Side-chain replacements in an antibody Fv modelled against a HicB-like antitoxin

The target was a bacterial protein containing a HicB-like antitoxin domain.

Target sequence: MKQKVLNYTAVFQKEPDGGYTVFVPMLPGCVSYGEDLEEAKKMINEAIELYIESLSEHKEEIPTEENIFYSQININPSKLNTSYA

Starting Fv, with the heavy and light chains each numbered sequentially: VH: QVQLVQSGAEVKKPGASVKVSCKASGYIKPYQRMNWMRQAPGQGLEWMGWIIPVGNATTYADKFQGRVTFTLDTSISTAYMELSRLRSDDTAVYYCARQNFGDGGYGLDYWGQGTLVTVSS VL: DVVMTQSPLSLPVTLGQPASISCRSSQSLLLSSGKNLLHWYLQKPGQSPQLLIYLASNRFSGVPDRFSGSGSGTDFTLKISRVEAEDVGVYYCMQSYDWRPTFGQGTKLEIK

Folding the sequences together gives this model.
Amino acid sequence: MKQKVLNYTAVFQKEPDGGYTVFVPMLPGCVSYGEDLEEAKKMINEAIELYIESLSEHKEEIPTEENIFYSQININPSKLNTSYA
Amino acid sequence: QVQLVQSGAEVKKPGASVKVSCKASGYIKPYQRMNWMRQAPGQGLEWMGWIIPVGNATTYADKFQGRVTFTLDTSISTAYMELSRLRSDDTAVYYCARQNFGDGGYGLDYWGQGTLVTVSS
Amino acid sequence: DVVMTQSPLSLPVTLGQPASISCRSSQSLLLSSGKNLLHWYLQKPGQSPQLLIYLASNRFSGVPDRFSGSGSGTDFTLKISRVEAEDVGVYYCMQSYDWRPTFGQGTKLEIK
């Protein structure tokens, strides 16, 4: 079957003791690790493939990001009222 | 060297619940799954499910869906498995085991010592 | 679920002789990267399981080199070149391909 490429957003989190945890918000539990960004990217690609194949084997719906939009929201700290008791 | 130390043996009546703890000797990394297995007397290993710190995501084996709950307290490096509505055929040794996700892993590299749960009337 | 089938289920072996255990999966465990998501464990009498071989052929830290794993796709083999008394126990294969790991039935190795 000829299909359009599936696309997922991955989030990379630098670990305090080195390397990166990487996960896919749309695929709960799809997580991996790499000592650098390139390894982490390679590993999450592998994890996504396994995740999708497992969903298909168990006849579960494969989530897509077709209705998902990610954006950064900028907050100006100088406009915040903070107080210390 | 990682150590997983589980809570002690328990004796329960049918219909009760049990909560088994599994404490890791070090910090549980966000990418590490904690898997739960059980082994009935004289039987093989049976996978029950896993929990992972990122998002507290869980997957339960179909057989246990609706009766088992996994939780994780990363502040004390402890995972919990709670099994409800116990039956005599839930008598088993329950194991936790760590799984690294990604390169170099996918296997269950370190196992807890096991917790015997006996369900009898 | 992915079904893992071990043979034999009982394996009496003379001390010092080789042993071989087969594990077959109901589907391929081979990734495009060439990794096979198949692992071997030993449960010694009265102990919890311990990892022996990961990714079909890699010995885990501290595992003696008399243990070796081979195979790809659906057929895998664990070999012990010379069985020692400490090798007694139940051997399990496990797949991690399906994200819902499953174990083989176990192979009980005994010294005859």

All structures and outcomes described here were predicted from a structural model and, though plausible, have not been verified by experiment.

The first mutant carried light p.Asp98Asn, replacing an aspartate that hydrogen-bonded to target Ser54 and His58. The takeaway was that predicted binding held steady against the parent sequence, meaning the best design so far, which was retained. Asparagine made no lasting contact, and light Arg100 lost its salt bridge to target Glu60, so these polar links probably contributed little on balance.

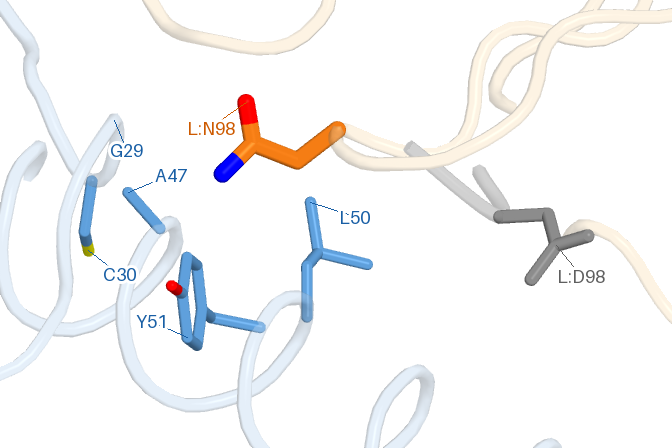
Light p.Asp98Asn near target Ala47, Leu50 and Tyr51, with the old binder laid onto the new pose, the old side chain gray, the new one orange and target residues blue. Dashes in these pictures mark polar contacts in a single prediction; only those that persist from model to model count as bonds in the text.

Heavy p.Tyr31Met replaced a ring that rested against target Thr21 and Tyr33. For this binder, the replacement was predicted to hinder binding and was dropped. Methionine could not be placed with confidence, which left the cause uncertain, although a flexible chain may have substituted poorly for a flat ring on the target's strands.

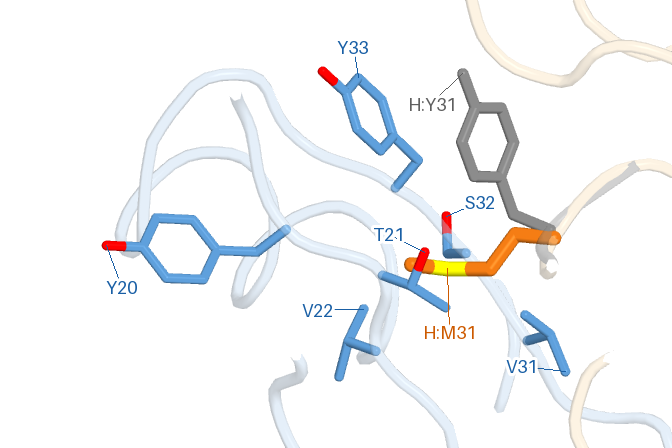
Heavy p.Tyr31Met, laid onto the earlier design's pose, near target Thr21 and Tyr33.

Heavy p.Trp50Gln removed an indole that lay against target Gly29. The binding outlook was likely neutral, and tryptophan stayed. Glutamine found no consistent partner, but heavy Ile52 took over the contact with target Gly29 amid other shifts at the interface, perhaps compensating for the missing ring.

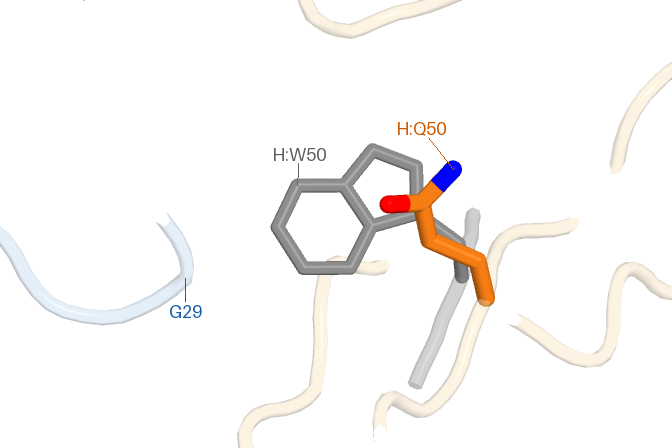
Heavy p.Trp50Gln beside target Gly29.

Light p.Ser33Arg replaced a serine hydrogen-bonded to target Glu46. The change seemed to do nothing for predicted binding and was not kept. Arginine reached other partners on the helix, hydrogen-bonding to target Asn45 and forming a salt bridge with target Glu49, apparently an even exchange of polar contacts.

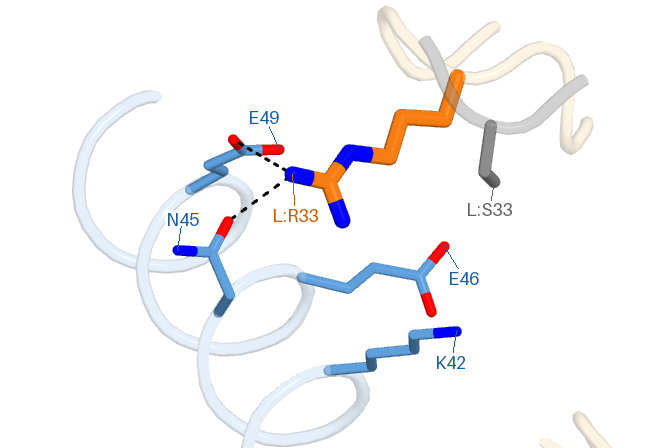
Light p.Ser33Arg with target Lys42, Asn45, Glu46 and Glu49.

Heavy p.Tyr31Lys put a flexible, positively charged side chain in place of the ring on target Thr21 and Tyr33. Computed affinity decreased relative to the parent sequence, and the mutant was set aside. Lysine, like methionine, had no reliable placement, so a need for the aromatic surface could only be inferred.

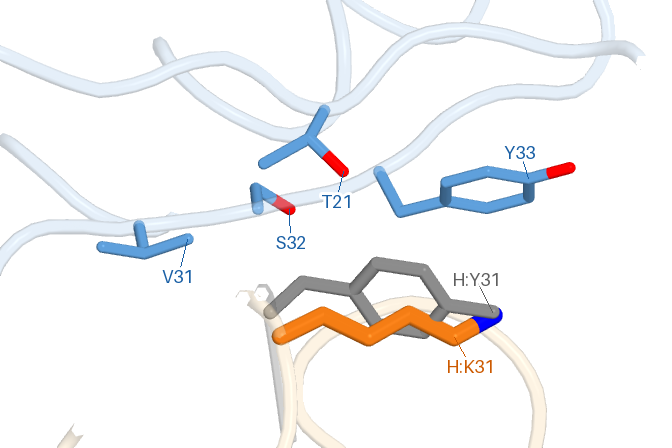
Heavy p.Tyr31Lys with target Thr21, Val31, Ser32 and Tyr33.

Heavy p.Phe101Leu altered the third heavy-chain binding loop, where phenylalanine touched target Ser32. Here the takeaway was that predicted binding improved, and the mutant became the parent sequence. Leucine settled against target Val31 instead. Its branched aliphatic side chain probably matched that nonpolar valine better than the ring had matched the small, polar serine.

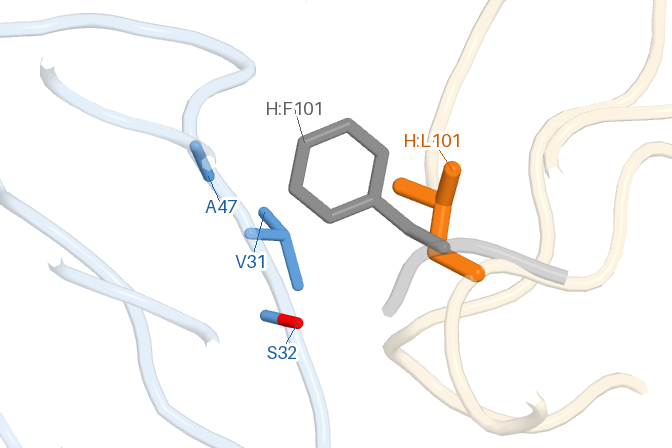
Heavy p.Phe101Leu with target Val31, Ser32 and Ala47.

Heavy p.Gly102Glu added an acidic side chain where glycine had only grazed target Tyr33. For this binder, the replacement hindered modelled binding, and glycine was retained. Glutamate lay against the tyrosine, but heavy Val54 lost contact with target Val31 and heavy Tyr106 lost its hydrogen bond to target Glu46. Those losses, or the extra negative charge near an acidic surface, may have outweighed the gain.

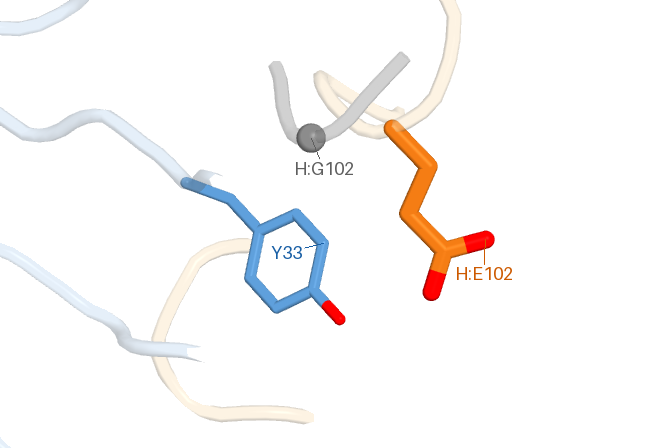
Heavy p.Gly102Glu beside target Tyr33.

Light p.Ser33Asp substituted a carboxylate for the hydroxyl of the serine bonded to target Glu46. Its binding outlook was likely neutral, and the parent sequence stood. The hydrogen bond gave way to a close approach of like charges. The contacts did not explain why this was tolerated.

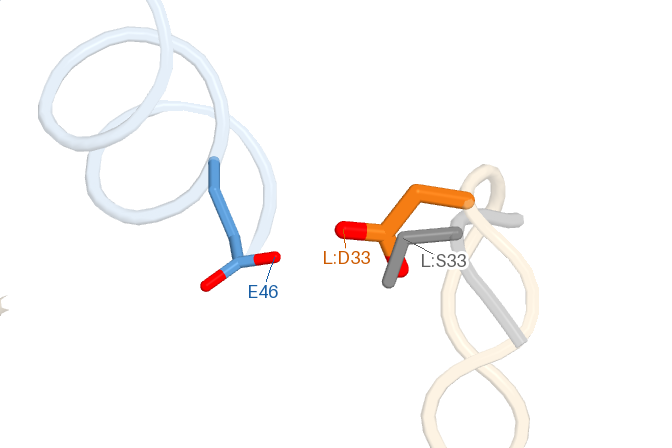
Light p.Ser33Asp beside target Glu46.

Heavy p.Tyr31Asp placed a short acid where tyrosine spanned target Thr21 and Tyr33. The change seemed to hurt predicted binding and was discarded. Aspartate still touched target Tyr33 but no longer reached Thr21. Because neutral, basic and acidic replacements had all fared worse, loss of the broad ring was a likelier common cause than charge.

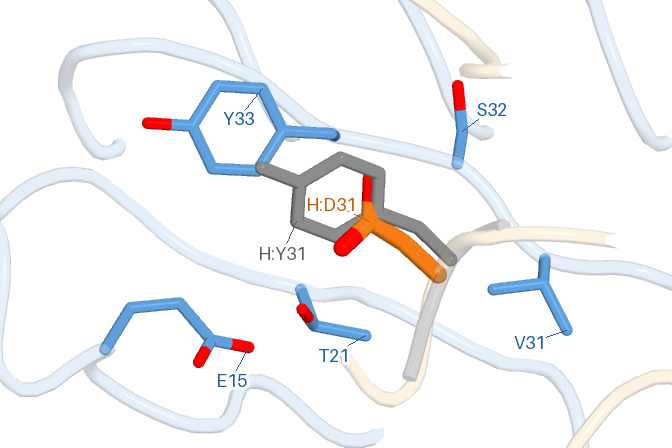
Heavy p.Tyr31Asp with target Glu15, Thr21 and Tyr33.

Heavy p.Val54Phe enlarged a residue nestled against target Phe23 and Val31. The mutant's computed affinity roughly matched that of the parent sequence, so valine stayed. Phenylalanine kept the same partners, while heavy Asp103 gained contact with target Tyr33 and heavy Leu101 lost contact with target Val31. The extra bulk appeared to redistribute the packing without improving it.

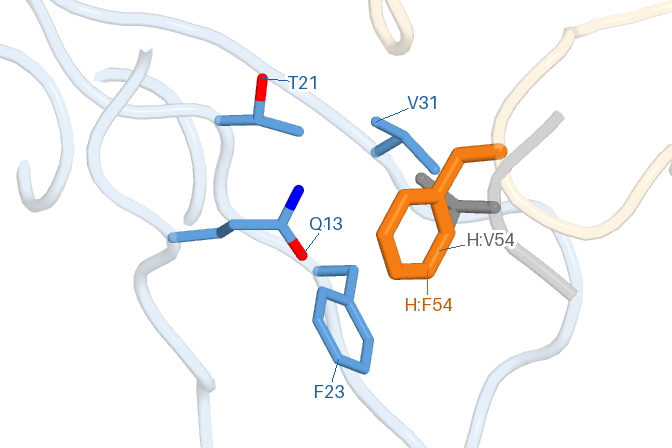
Heavy p.Val54Phe with target Gln13, Thr21, Phe23 and Val31.

Light p.Leu37Tyr replaced a leucine in the first light-chain loop that leaned on target Leu50. The takeaway was an improvement in predicted binding, and this mutant became the parent sequence. Tyrosine preserved the nonpolar contact and hydrogen-bonded to target Glu46. Light Ser33 now also rested against that glutamate, although heavy Tyr106 lost its bond to it. A ring tipped with a hydroxyl probably suited a helix presenting a leucine and an acid one turn apart.

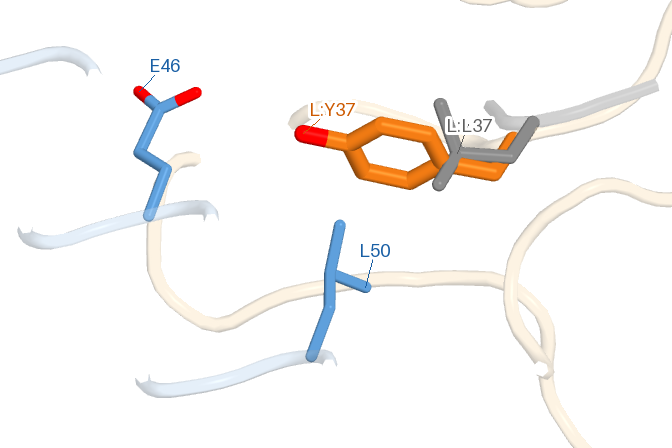
Light p.Leu37Tyr with target Glu46 and Leu50.

Light p.Ser33Arg was then made in this new parent sequence, where the serine sat against target Glu46. For this binder too, the replacement was predicted to be neutral and was not kept. Arginine now held no persistent contact, while light Leu31 reached target Glu49 and heavy Asp103 reached target Tyr33. A similar result with and without an arginine salt bridge suggested that little depended on this position.

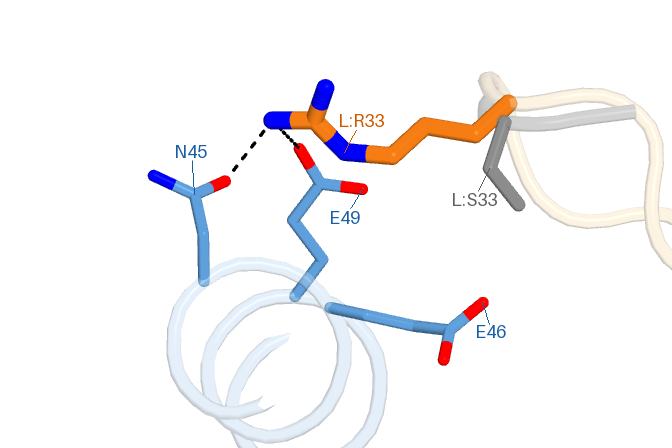
Light p.Ser33Arg with target Asn45, Glu46 and Glu49.

Light p.Tyr97Arg replaced a tyrosine that covered target Leu50 and Glu53 and hydrogen-bonded to the latter. The binding outlook was likely negative, and tyrosine was retained. Arginine formed a salt bridge with target Glu53 but gave up the contact with Leu50. Charged groups must shed water to pair, and this pairing probably could not repay the lost nonpolar packing.

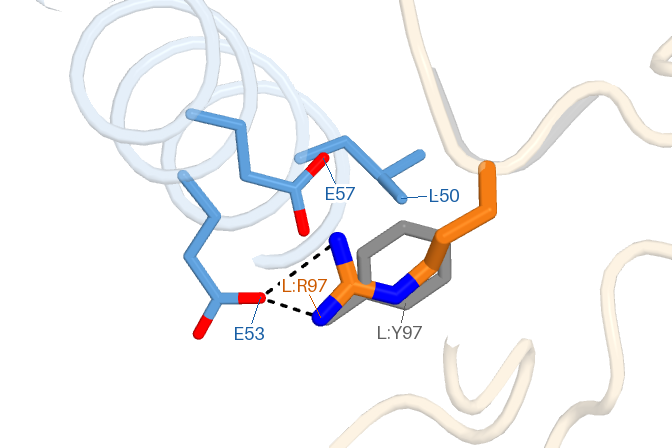
Light p.Tyr97Arg with target Leu50, Glu53 and Glu57.

Heavy p.Pro30Tyr replaced a proline lying against target Glu15 and Thr21. The change seemed to make no real difference to predicted binding, and proline stayed. Tyrosine touched target Gln13 and Thr21, while neighbouring heavy Tyr31 picked up target Glu15. Much the same surface remained covered, which may account for the even result.

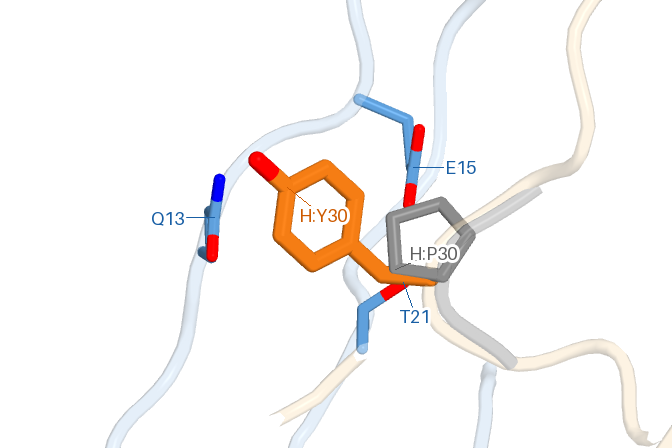
Heavy p.Pro30Tyr with target Gln13, Glu15 and Thr21.

Light p.Tyr37Arg removed the ring that touched target Leu50 and hydrogen-bonded to Glu46. Computed affinity fell relative to the parent sequence, which was retained. Arginine formed a salt bridge with target Glu46, but both it and heavy Tyr106 were out of contact with target Leu50. Other contacts shifted too, including a restored salt bridge between light Arg100 and target Glu60. As at light position 97, ion pairs appeared to be poor compensation for uncovering the leucine.

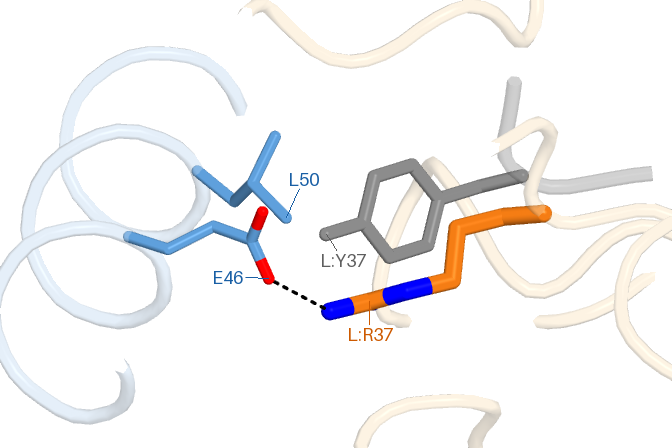
Light p.Tyr37Arg with target Glu46 and Leu50.

Heavy p.Gly102Tyr placed a large ring at the glycine that skimmed target Tyr33. The takeaway was that predicted binding held steady, and glycine stayed. Tyrosine lay against target Tyr33, Glu39 and Met43 and hydrogen-bonded to Glu39, while the heavy Leu101 backbone bonded to target Ser32. Why these additions brought no gain was unclear, but they suggested that bulk alone had not caused the earlier setback with glutamate.

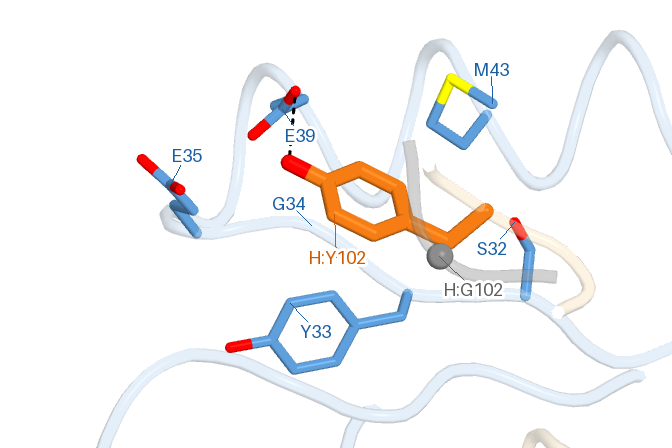
Heavy p.Gly102Tyr with target Ser32, Tyr33, Glu39 and Met43.

Heavy p.Asp103Pro replaced an aspartate that sat near the like charge of target Glu35. For this binder, the replacement was predicted to help binding, and it was carried forward. Proline fitted against target Glu39 and Met43. Relief of repulsion, new nonpolar contact and a stiffer loop could each have contributed, and this mutant did not separate them.

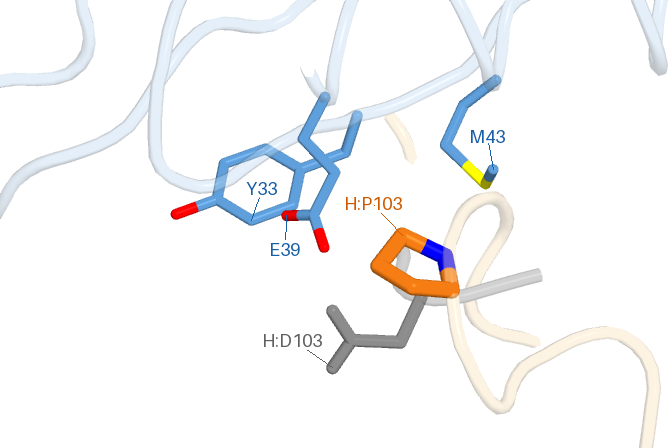
Heavy p.Asp103Pro with target Tyr33, Glu39 and Met43.

The highest-ranked design of the series combined heavy p.Phe101Leu, heavy p.Asp103Pro and light p.Leu37Tyr. Its predicted binding was far better than that of the starting Fv, and its interface was modelled with confidence.

Final sequence: VH: QVQLVQSGAEVKKPGASVKVSCKASGYIKPYQRMNWMRQAPGQGLEWMGWIIPVGNATTYADKFQGRVTFTLDTSISTAYMELSRLRSDDTAVYYCARQNLGPGGYGLDYWGQGTLVTVSS VL: DVVMTQSPLSLPVTLGQPASISCRSSQSLLLSSGKNYLHWYLQKPGQSPQLLIYLASNRFSGVPDRFSGSGSGTDFTLKISRVEAEDVGVYYCMQSYDWRPTFGQGTKLEIK

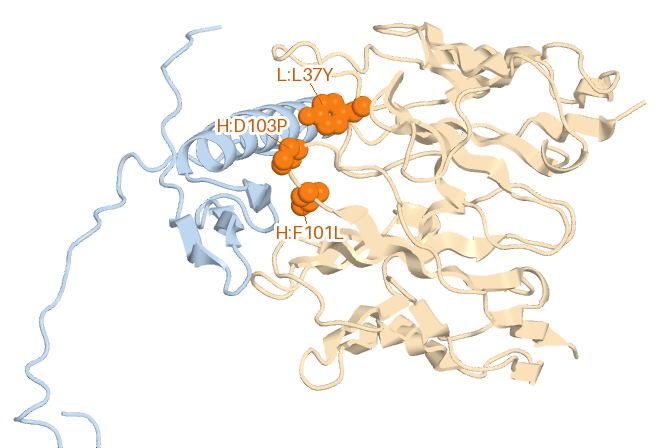
The whole final complex, with the target pale blue, the binder pale orange and side chains that differ from the start as orange spheres.

Taken together, the predictions favoured a binder that covered the nonpolar patches of an acidic surface. On the helix, target Leu50 was surrounded by light Leu31, Tyr37 and Tyr97 and heavy Tyr106. Tyrosine was preferred at light positions 37 and 97, probably because it could cover the leucine while hydrogen-bonding to a neighbouring glutamate. Along the strands, the predictions favoured tyrosine at heavy position 31, over target Thr21 and Tyr33, and leucine at heavy position 101, against target Val31. At heavy position 103, beside target Glu39 and Met43, they favoured proline over an acid.

The final model also held salt bridges from heavy Lys29 to target Asp17 and from light Lys35 to target Glu46, with light Trp99 lying along the end of the helix, but no replacement tested their importance. Heavy positions 30, 50 and 54 and light positions 33 and 98 tolerated the replacements tried without predicted benefit. The predictions argued against removing the ring at heavy position 31, placing acids at heavy positions 102 or 103, and trading coverage of target Leu50 for an arginine salt bridge.